Interviewer: What surface does the binder cover on this target, a Cupin 2 domain-containing protein from Alteromonadales?

Designer: A patch of strands and neighboring loops, where aromatic side chains lie among acidic and polar ones. The 86-residue helical minibinder meets it mainly with helices 2 and 3. All structures here are computed, and every effect on binding comes from calculation rather than experiment.

Interviewer: The target sequence, possibly one domain of the protein, is MKVNNLFNPLPTLGDDEHFQTLLKNENVHIERIVSLGHSTADGQWYDQVQDEWVVLLTGAATLAFAEGKTVDMKAGDHIHLPAGCKHKVASTTEKEHSVWLAVHFPPST

The starting binder is DSAEELMEEEVERFFRENGLDDPEEREIIRRLFRKLLKRYRRRRNREALEERIENLQNRARRRLRRPEFYDSLERAFYRLVDELLR

Folding the sequences together gives this model.
């Protein structure tokens, strides 16, 4: 068994956010996402076949939804994004890294 | 240049192999391959490119509602890397 830390090391960031798979099996996909001022490009949306539960551990972000609503998130905030819910990251802070923990799992039938 | 030609050949092969005709999905795929080529132009080593492939697969899962293409896409990325590093 190894103990790892979500905040250390942080990845070297380039033009876009960094995704790292932490755990994946038939039931769940857990990933760390790190950004520093990144946002989803205009006209592009995430649209997933699985449910996602995601928590913002550090930083700050705004999510936007296809129906026009936005939500602001700060460290400690979490949200459930059902399969098929079109969303994007409208902004993330440039002042510090935004570190997310995302859990993907099959939707309820 | 030759790297861009190799990328374009692999992209067209992927479209043909998977019968992918939707323009929006094609553009999503082209953008992913361009990101891989951009990494190649900055760093020409296999470890860096393979790390980028993992990141690109995760982006595809968030953008492309075609789970049946995910394995084929990963193979296409690795084929391109093999050709670029020859």
């Amino acid at each position: 068994m190894k103990v790892n830390n979500l905040f250390n090391p942080l990845p070297t960031l380039g033009d876009d956010e960094h995704f790292q798979t932490l755990l994946k099996n038939e039931n769940v996909h857990i990933e760390r996402i790190v950004s520093l001022g990144h946002s989803t490009a205009d006209g592009q949306w995430y649209d997933q076949v699985q449910d996602e539960w995601v928590v913002l551990l550090t930083g700050a972000a705004t999510l936007a939804f296809a129906e026009g609503k936005t939500v602001d998130m700060k460290a400690g905030d979490h949200i459930h994004l059902p399969a098929g819910c079109k969303h994007k990251v409208a902004s993330t802070t440039e002042k510090e890294h935004s570190v997310w923990l995302a859990v993907h799992f099959p939707p309820s039938t | 240049d030759s790297a861009e030609e190799l990328m374009e050949e692999e992209v067209e092969r992927f479209f043909r192999e998977n019968g992918l005709d939707d323009p929006e999905e094609r553009e999503i795929i082209r953008r992913l391959f361009r990101k891989l080529l951009k990494r190649y132009r900055r760093r020409r080593n296999r470890e860096a490119l393979e790390e980028r492939i993992e990141n690109l697969q995760n982006r595809a899962r968030r953008r492309l509602r075609r789970p049946e293409f995910y394995d084929s896409l990963e193979r296409a990325f690795y084929r391109l890397v093999d050709e670029l590093l020859r």

Each step is compared with the baseline, the best design so far. What comes of Asn58Leu with Arg59Leu, in helix 3?

Designer: The result is a better predicted binder and becomes the baseline. Asn58 touches the target's Phe19 and hydrogen-bonds to Thr21, while Arg59 touches Phe19 and forms a salt bridge with Asp16. The leucines give up those polar links, with Leu58 resting against the target's Phe19 and Gln20, and Leu59 against Phe19 and Tyr46. Covering aromatic rings with hydrocarbon probably outweighs the loss, though neither substitution can be credited alone.

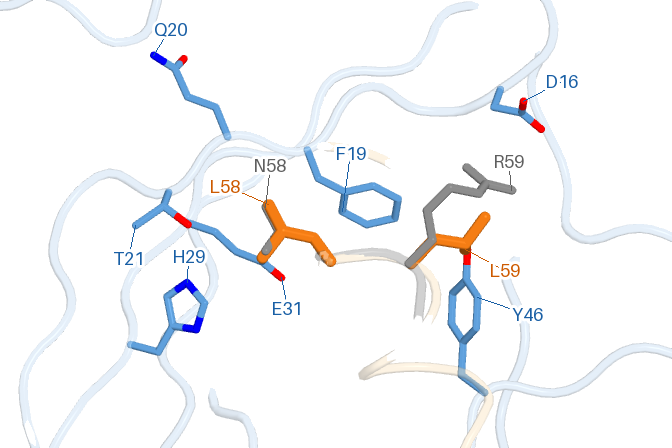
Asn58Leu and Arg59Leu near the target's Asp16, Phe19, Thr21 and Tyr46, with old side chains gray, new ones orange and target residues blue. Here and below, any dashes link polar atoms that lie close in one sampled model; a bond that most other predictions lack is treated as absent in the text.

Interviewer: And Arg63Leu, farther along that helix?

Designer: This too is a better predicted binder, and it is carried forward. Leucine loses the arginine's hydrogen bond to the target's Gln44 but still lies against Gln44 and Tyr46. It may fit that spot without the cost of partly burying a charge. Elsewhere, the binder's Arg31 gains a hydrogen bond to the backbone of the target's Asp42, and the binder's Arg42 a salt bridge to Asp15.

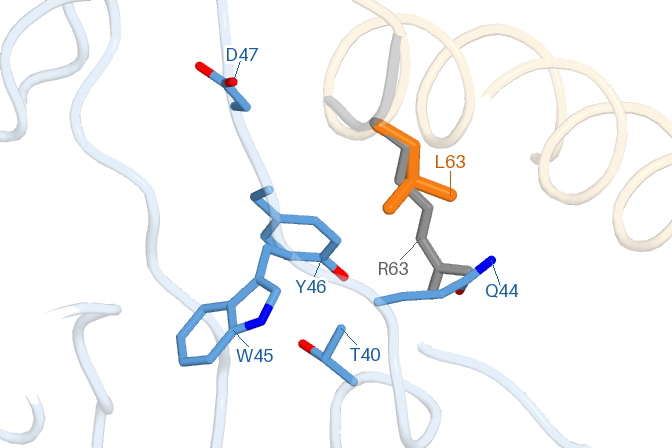
Arg63Leu beside the target's Gln44, Trp45 and Tyr46.

Interviewer: What does Arg61Asp do, also in helix 3?

Designer: It gives a poorer predicted binder. Arg61 sits near the target's Lys24, a like charge, so an acid might seem welcome. But the short aspartate forms no bridge to that lysine and only grazes the target's Asp47 and Gln48. The binder's Arg42 also loses its bridge to Asp15. Shedding positive charge may be costly against so acidic a surface.

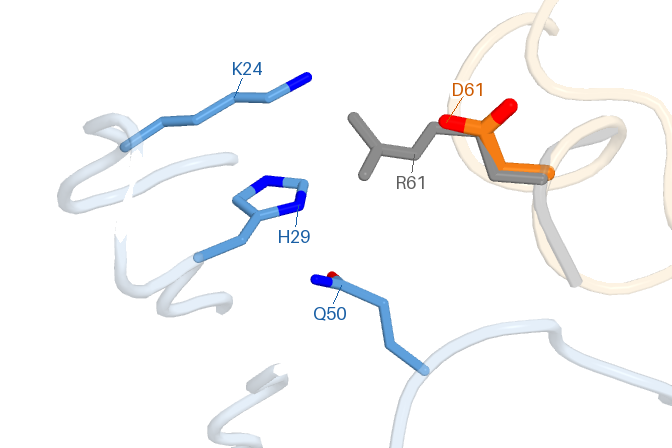
Arg61Asp with the target's Lys24, His29 and Gln50.

Interviewer: How about Arg42Met, in helix 2, with Arg61Asn?

Designer: That pair is a far poorer predicted binder. Met42 has no lasting contact to replace the salt bridge with the target's Asp15, and Asn61 merely brushes Gln48. Both remove a positive charge, which fits the same reading, but their shares of the loss are unknown.

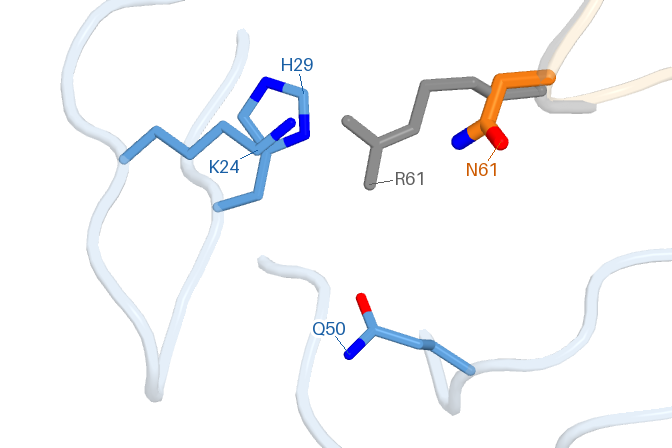
Arg61Asn near the target's Lys24, His29 and Gln50.

Interviewer: What happens with Arg62Leu, in helix 3?

Designer: The design is a far poorer predicted binder, and it cannot be placed reliably on the target. Arg62 lies against the target's Phe19 and Tyr46, forms salt bridges with Glu31 and Glu52, and hydrogen-bonds to Gln48 and His104, while its backbone bonds to that of Asp47. Leucine has neither the charge nor the side-chain donors for this network, so the likely explanation is that an anchor is gone.

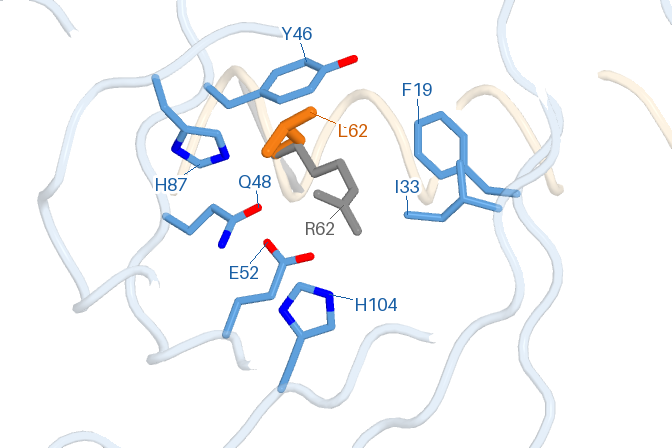
Arg62Leu, laid onto the earlier design's pose, among the target's Phe19, Tyr46, Gln48, Glu52 and His104.

Interviewer: And Lys38Pro in helix 2, together with Arg65Tyr in the loop after helix 3?

Designer: They make a poorer predicted binder. The target's Asp15 loses its salt bridges to both Lys38 and Arg42 of the binder, and proline may also disturb the helix. Tyr65 leans against the target's Gln48 and Val49, but lacks the arginine's bridge to Asp47 and hydrogen bond to the Gln48 backbone. Either substitution could be responsible.

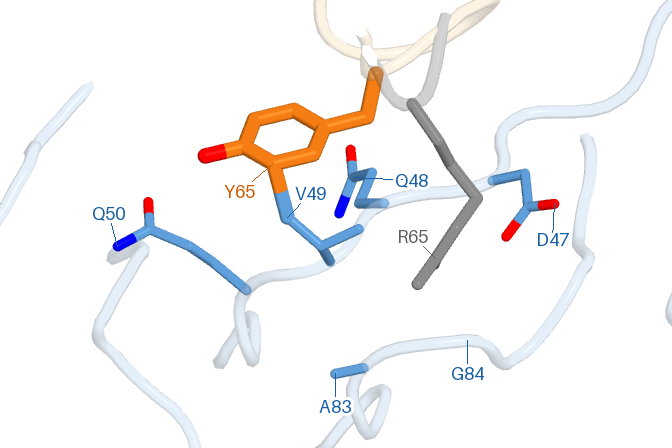
Arg65Tyr alongside the target's Asp47, Gln48 and Val49.

Interviewer: How does Arg62His fare?

Designer: It is a poorer predicted binder. Histidine keeps the contacts with the target's Phe19 and Tyr46 and the backbone bond to Asp47, and it hydrogen-bonds to Glu31 and Gln48. The salt bridges and the link to His104 disappear. Shorter and mostly uncharged, it seems to do only part of arginine's job.

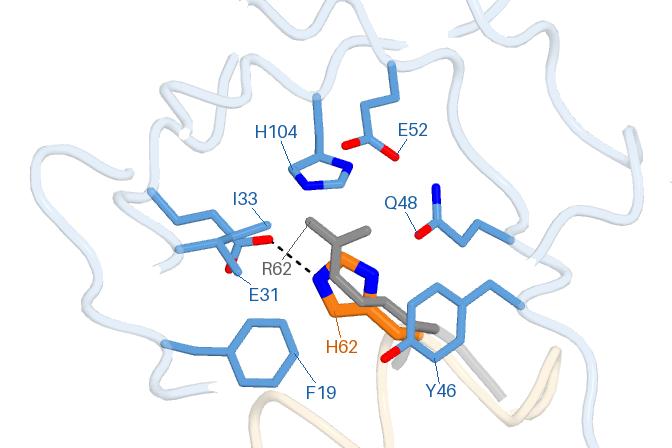
Arg62His among the target's Phe19, Glu31, Tyr46, Gln48, Glu52 and His104.

Interviewer: What about Leu59Met?

Designer: As a predicted binder it is about equal, so leucine stays. Methionine still covers the target's Phe19, and touches Asp16 in place of Tyr46. The position appears to accept either nonpolar shape.

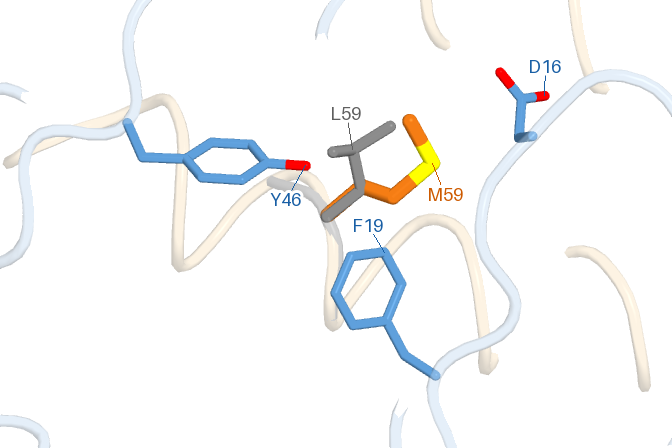
Leu59Met next to the target's Asp16, Phe19 and Tyr46.

Interviewer: This step combines Arg31Asp, Lys35Arg and Leu37Val, all in helix 2. How does it turn out?

Designer: It yields a better predicted binder, and all three enter the baseline. The binder's Arg31 touches the target's Gln44 and bonds to the Asp42 backbone, whereas Asp31 hydrogen-bonds to Gln44. Arg35 keeps the lysine's salt bridge with the target's Asp16 and also bonds to Gln44. Position 37 stays off the target with either residue. The new bonds to Gln44 are a plausible cause, though no substitution is isolated. Evidently not every arginine has to stay.

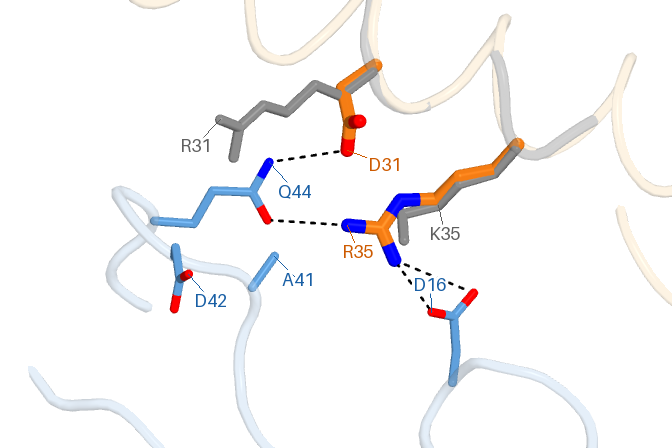
Lys35Arg and Arg31Asp near the target's Asp16, Asp42 and Gln44.

Interviewer: And Ile28Val, in the same helix?

Designer: The design is neither a better nor a poorer predicted binder, and the baseline stands. Neither side chain keeps contact with the target, so trimming a methyl group probably goes unnoticed at the interface.

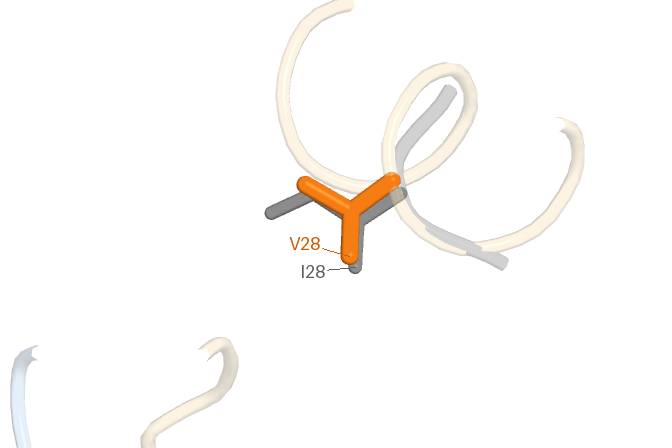
Ile28Val, with no target residue close enough to be drawn.

Interviewer: What about Ser2Arg in helix 1, with Leu64Ile just after helix 3?

Designer: That is a comparable predicted binder and is not kept. Position 2 has no stable contact before or after, and either residue at 64 only skims the target's Asp47. The binder's Arg35 settles against Asp16, with no evident benefit.

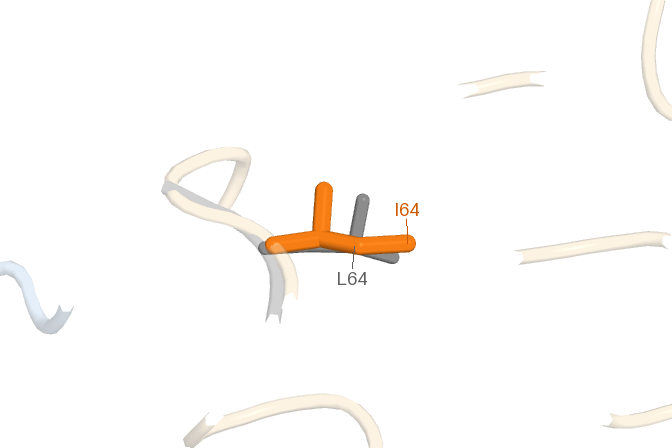
Leu64Ile, with no target residue near enough to show.

Interviewer: And if Leu64Ile is paired with Asn45Thr, in the loop between helices 2 and 3?

Designer: Again it is much the same as a predicted binder, leaving the baseline in place. Position 45 stays clear of the target, and Ile64 loses the faint contact with Asp47. The binder's Arg35 again touches Asp16, while Arg62 drops its links to the target's Gln48 and Glu52. Individual modelled contacts can apparently come and go without changing the outcome.

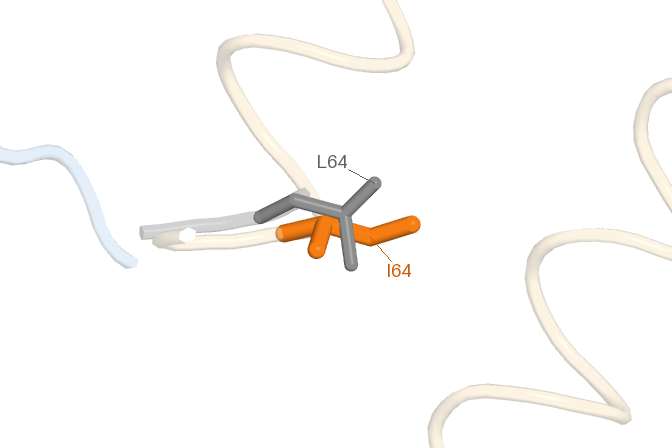
Leu64Ile in this variant, shown without target residues because none is close enough.

Interviewer: How do Arg35Met and Leu58Tyr do together?

Designer: They produce a poorer predicted binder. Tyr58 keeps the leucine's contacts with the target's Phe19 and Gln20 and adds hydrogen bonds to Thr21. Met35, however, loses the bridge to Asp16 and only just reaches Gln44. The binder's Arg39 and Asn55 take up contact with Asp16, but its Asp31, Lys38 and Asn55 lose their bonds to Gln44, Asp15 and the Phe19 backbone, respectively. Those losses may outweigh the gains, so tyrosine alone cannot be judged.

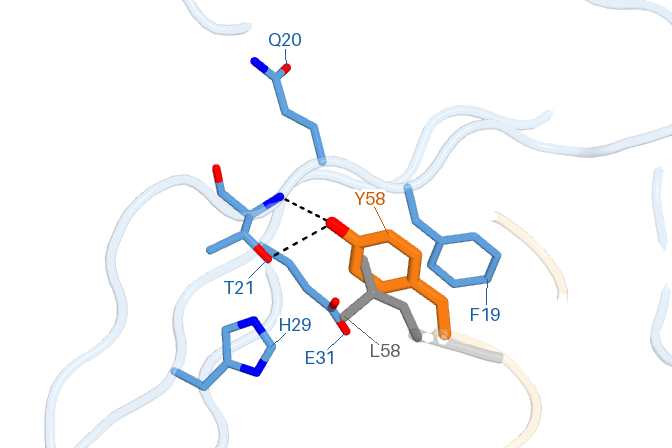
Leu58Tyr beside the target's Phe19, Gln20 and Thr21.

Interviewer: What does Leu63Phe bring?

Designer: A far poorer predicted binder. The ring keeps the leucine's contacts with the target's Gln44 and Tyr46 and extends to Thr40 and Trp45. That broader contact does not explain the result, though a rigid, bulky ring may crowd the site.

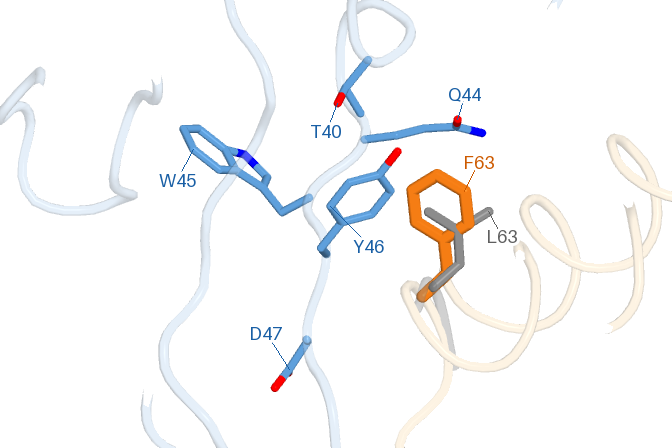
Leu63Phe with the target's Thr40, Gln44, Trp45 and Tyr46.

Interviewer: And Arg61Asn with Leu64Arg?

Designer: The combination is a poorer predicted binder. Asn61 leaves the vicinity of the target's Lys24 and grazes Gln48, while Arg64 brushes Asp47 just as leucine does, with no salt bridge. The binder's Arg65 loses its bond to the Gln48 backbone. Net charge is unchanged, so where a charge sits may matter more than the total, although the two effects cannot be separated.

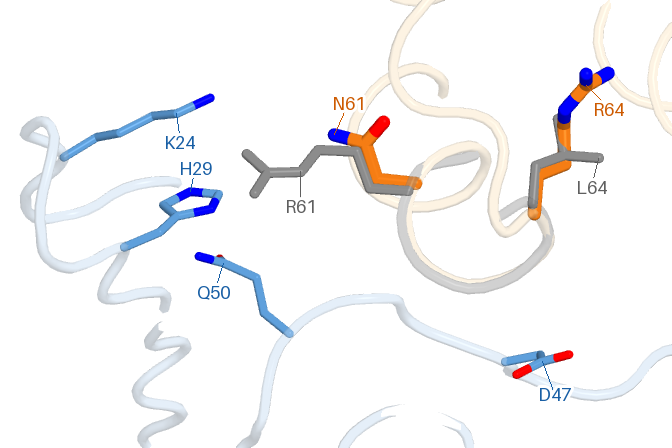
Arg61Asn and Leu64Arg near the target's Lys24, His29, Asp47 and Gln50.

Interviewer: What is the effect of Leu63Ile?

Designer: The design becomes a poorer predicted binder. Isoleucine still meets the target's Tyr46 but no longer Gln44. It is leucine's size but branches nearer the backbone. Taken with arginine and phenylalanine, this suggests that the site selects for shape as well as nonpolar character.

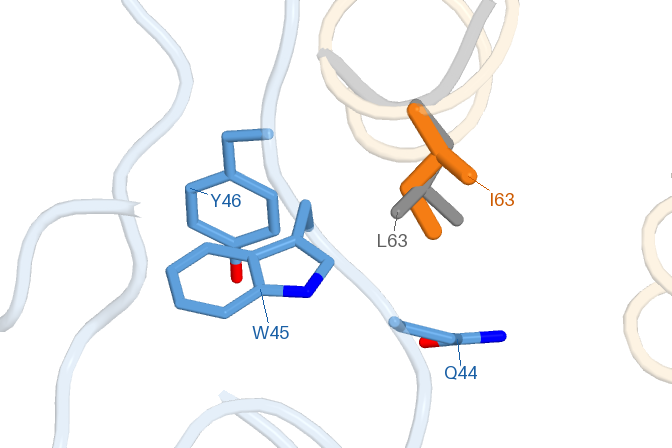
Leu63Ile beside the target's Gln44, Trp45 and Tyr46.

Interviewer: How about Arg52Lys, Asn55Ala and Arg62Ser, all in helix 3?

Designer: That variant is a far poorer predicted binder, with no dependable docked arrangement. In the baseline, Arg52 bridges to the target's Asp16, and Asn55 lies against His18 and Phe19 while bonding to the backbone of Glu17 and Phe19. Alanine cannot make those bonds, and serine is too short for the Arg62 network. Given the single substitutions at 62, that loss could suffice, but the others may contribute.

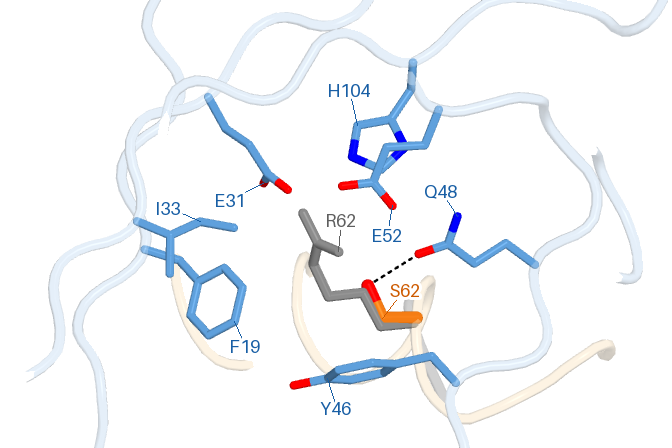
Arg62Ser with the target's Phe19, Glu31, Tyr46, Glu52 and His104.

Interviewer: What of Tyr40Ala, in helix 2, with Leu64Ile?

Designer: It is about level with the baseline as a predicted binder and is not adopted. Position 40 makes no persistent target contact either way, and Ile64 skims the target's Asp47 as leucine does. The binder's Arg35 gains contact with Asp16, while Arg62 and Arg65 lose hydrogen bonds to Gln48, with little net effect.

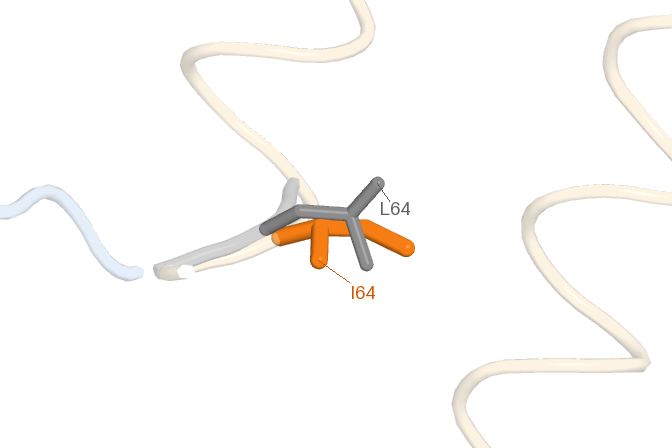
Leu64Ile, with no target residue within drawing range.

Interviewer: And Glu51Leu, Asn55Asp and Arg62Lys, in helix 3?

Designer: Together they make a far poorer predicted binder. Leu51 loses a marginal contact with the target's His18. Asp55 keeps the bond to the Phe19 backbone, but not the bond to Glu17 or the snug contact with His18 and Phe19. Lys62 retains Phe19, Tyr46, the Asp47 backbone bond and the Glu31 bridge, yet misses the target's Glu52, Gln48 and His104. Lysine's single amino group probably cannot stand in for arginine's broad tip, though an acid at 55, near the target's acidic loop, could also hurt.

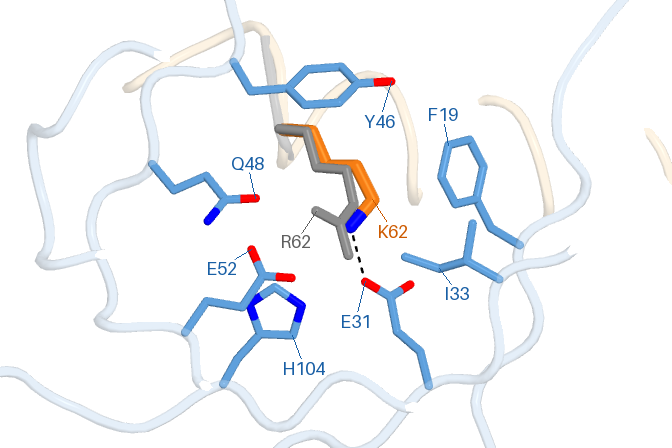
Arg62Lys among the target's Phe19, Glu31, Tyr46, Gln48, Glu52 and His104.

Interviewer: Which design comes out best overall?

Designer: The one carrying Arg31Asp, Lys35Arg, Leu37Val, Asn58Leu, Arg59Leu and Arg63Leu. It is a far better predicted binder than the start, and its interface is modelled with confidence.

Its sequence is DSAEELMEEEVERFFRENGLDDPEEREIIRDLFRRLVKRYRRRRNREALEERIENLQLLARRLLRRPEFYDSLERAFYRLVDELLR

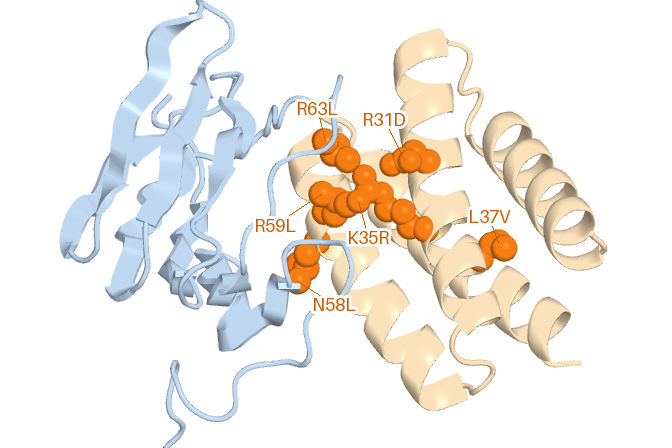
The whole final complex, with the target pale blue, the binder pale orange and side chains that differ from the start as orange spheres.

Interviewer: So what does this target want from a binder?

Designer: The predictions favor an arginine at 62, reaching past the target's Phe19 and Tyr46 to Glu31, Glu52 and His104. Around it they favor nonpolar side chains over the aromatic rings: leucine at 58, leucine or methionine at 59, and specifically leucine at 63.

At the edges they favor positive residues facing the target's acids, with the binder's Arg35 and Arg52 at Asp16, Lys38 and Arg42 at Asp15, and Arg65 at Asp47. The binder's Asp31 and Arg35 hold Gln44, Asn55 bonds to the target's backbone, and Pro67 rests against Val49. Support for these is less direct, since they change only in combinations or not at all. Positions 2, 28, 40 and 45 look tolerant, and 64 accepts isoleucine.

The predictions disfavor replacing Arg62, putting phenylalanine or isoleucine at 63, and stripping the charges that face Asp15 and Asp16. They also favor leaving Arg61 in place, despite its like-charged neighbor on the target.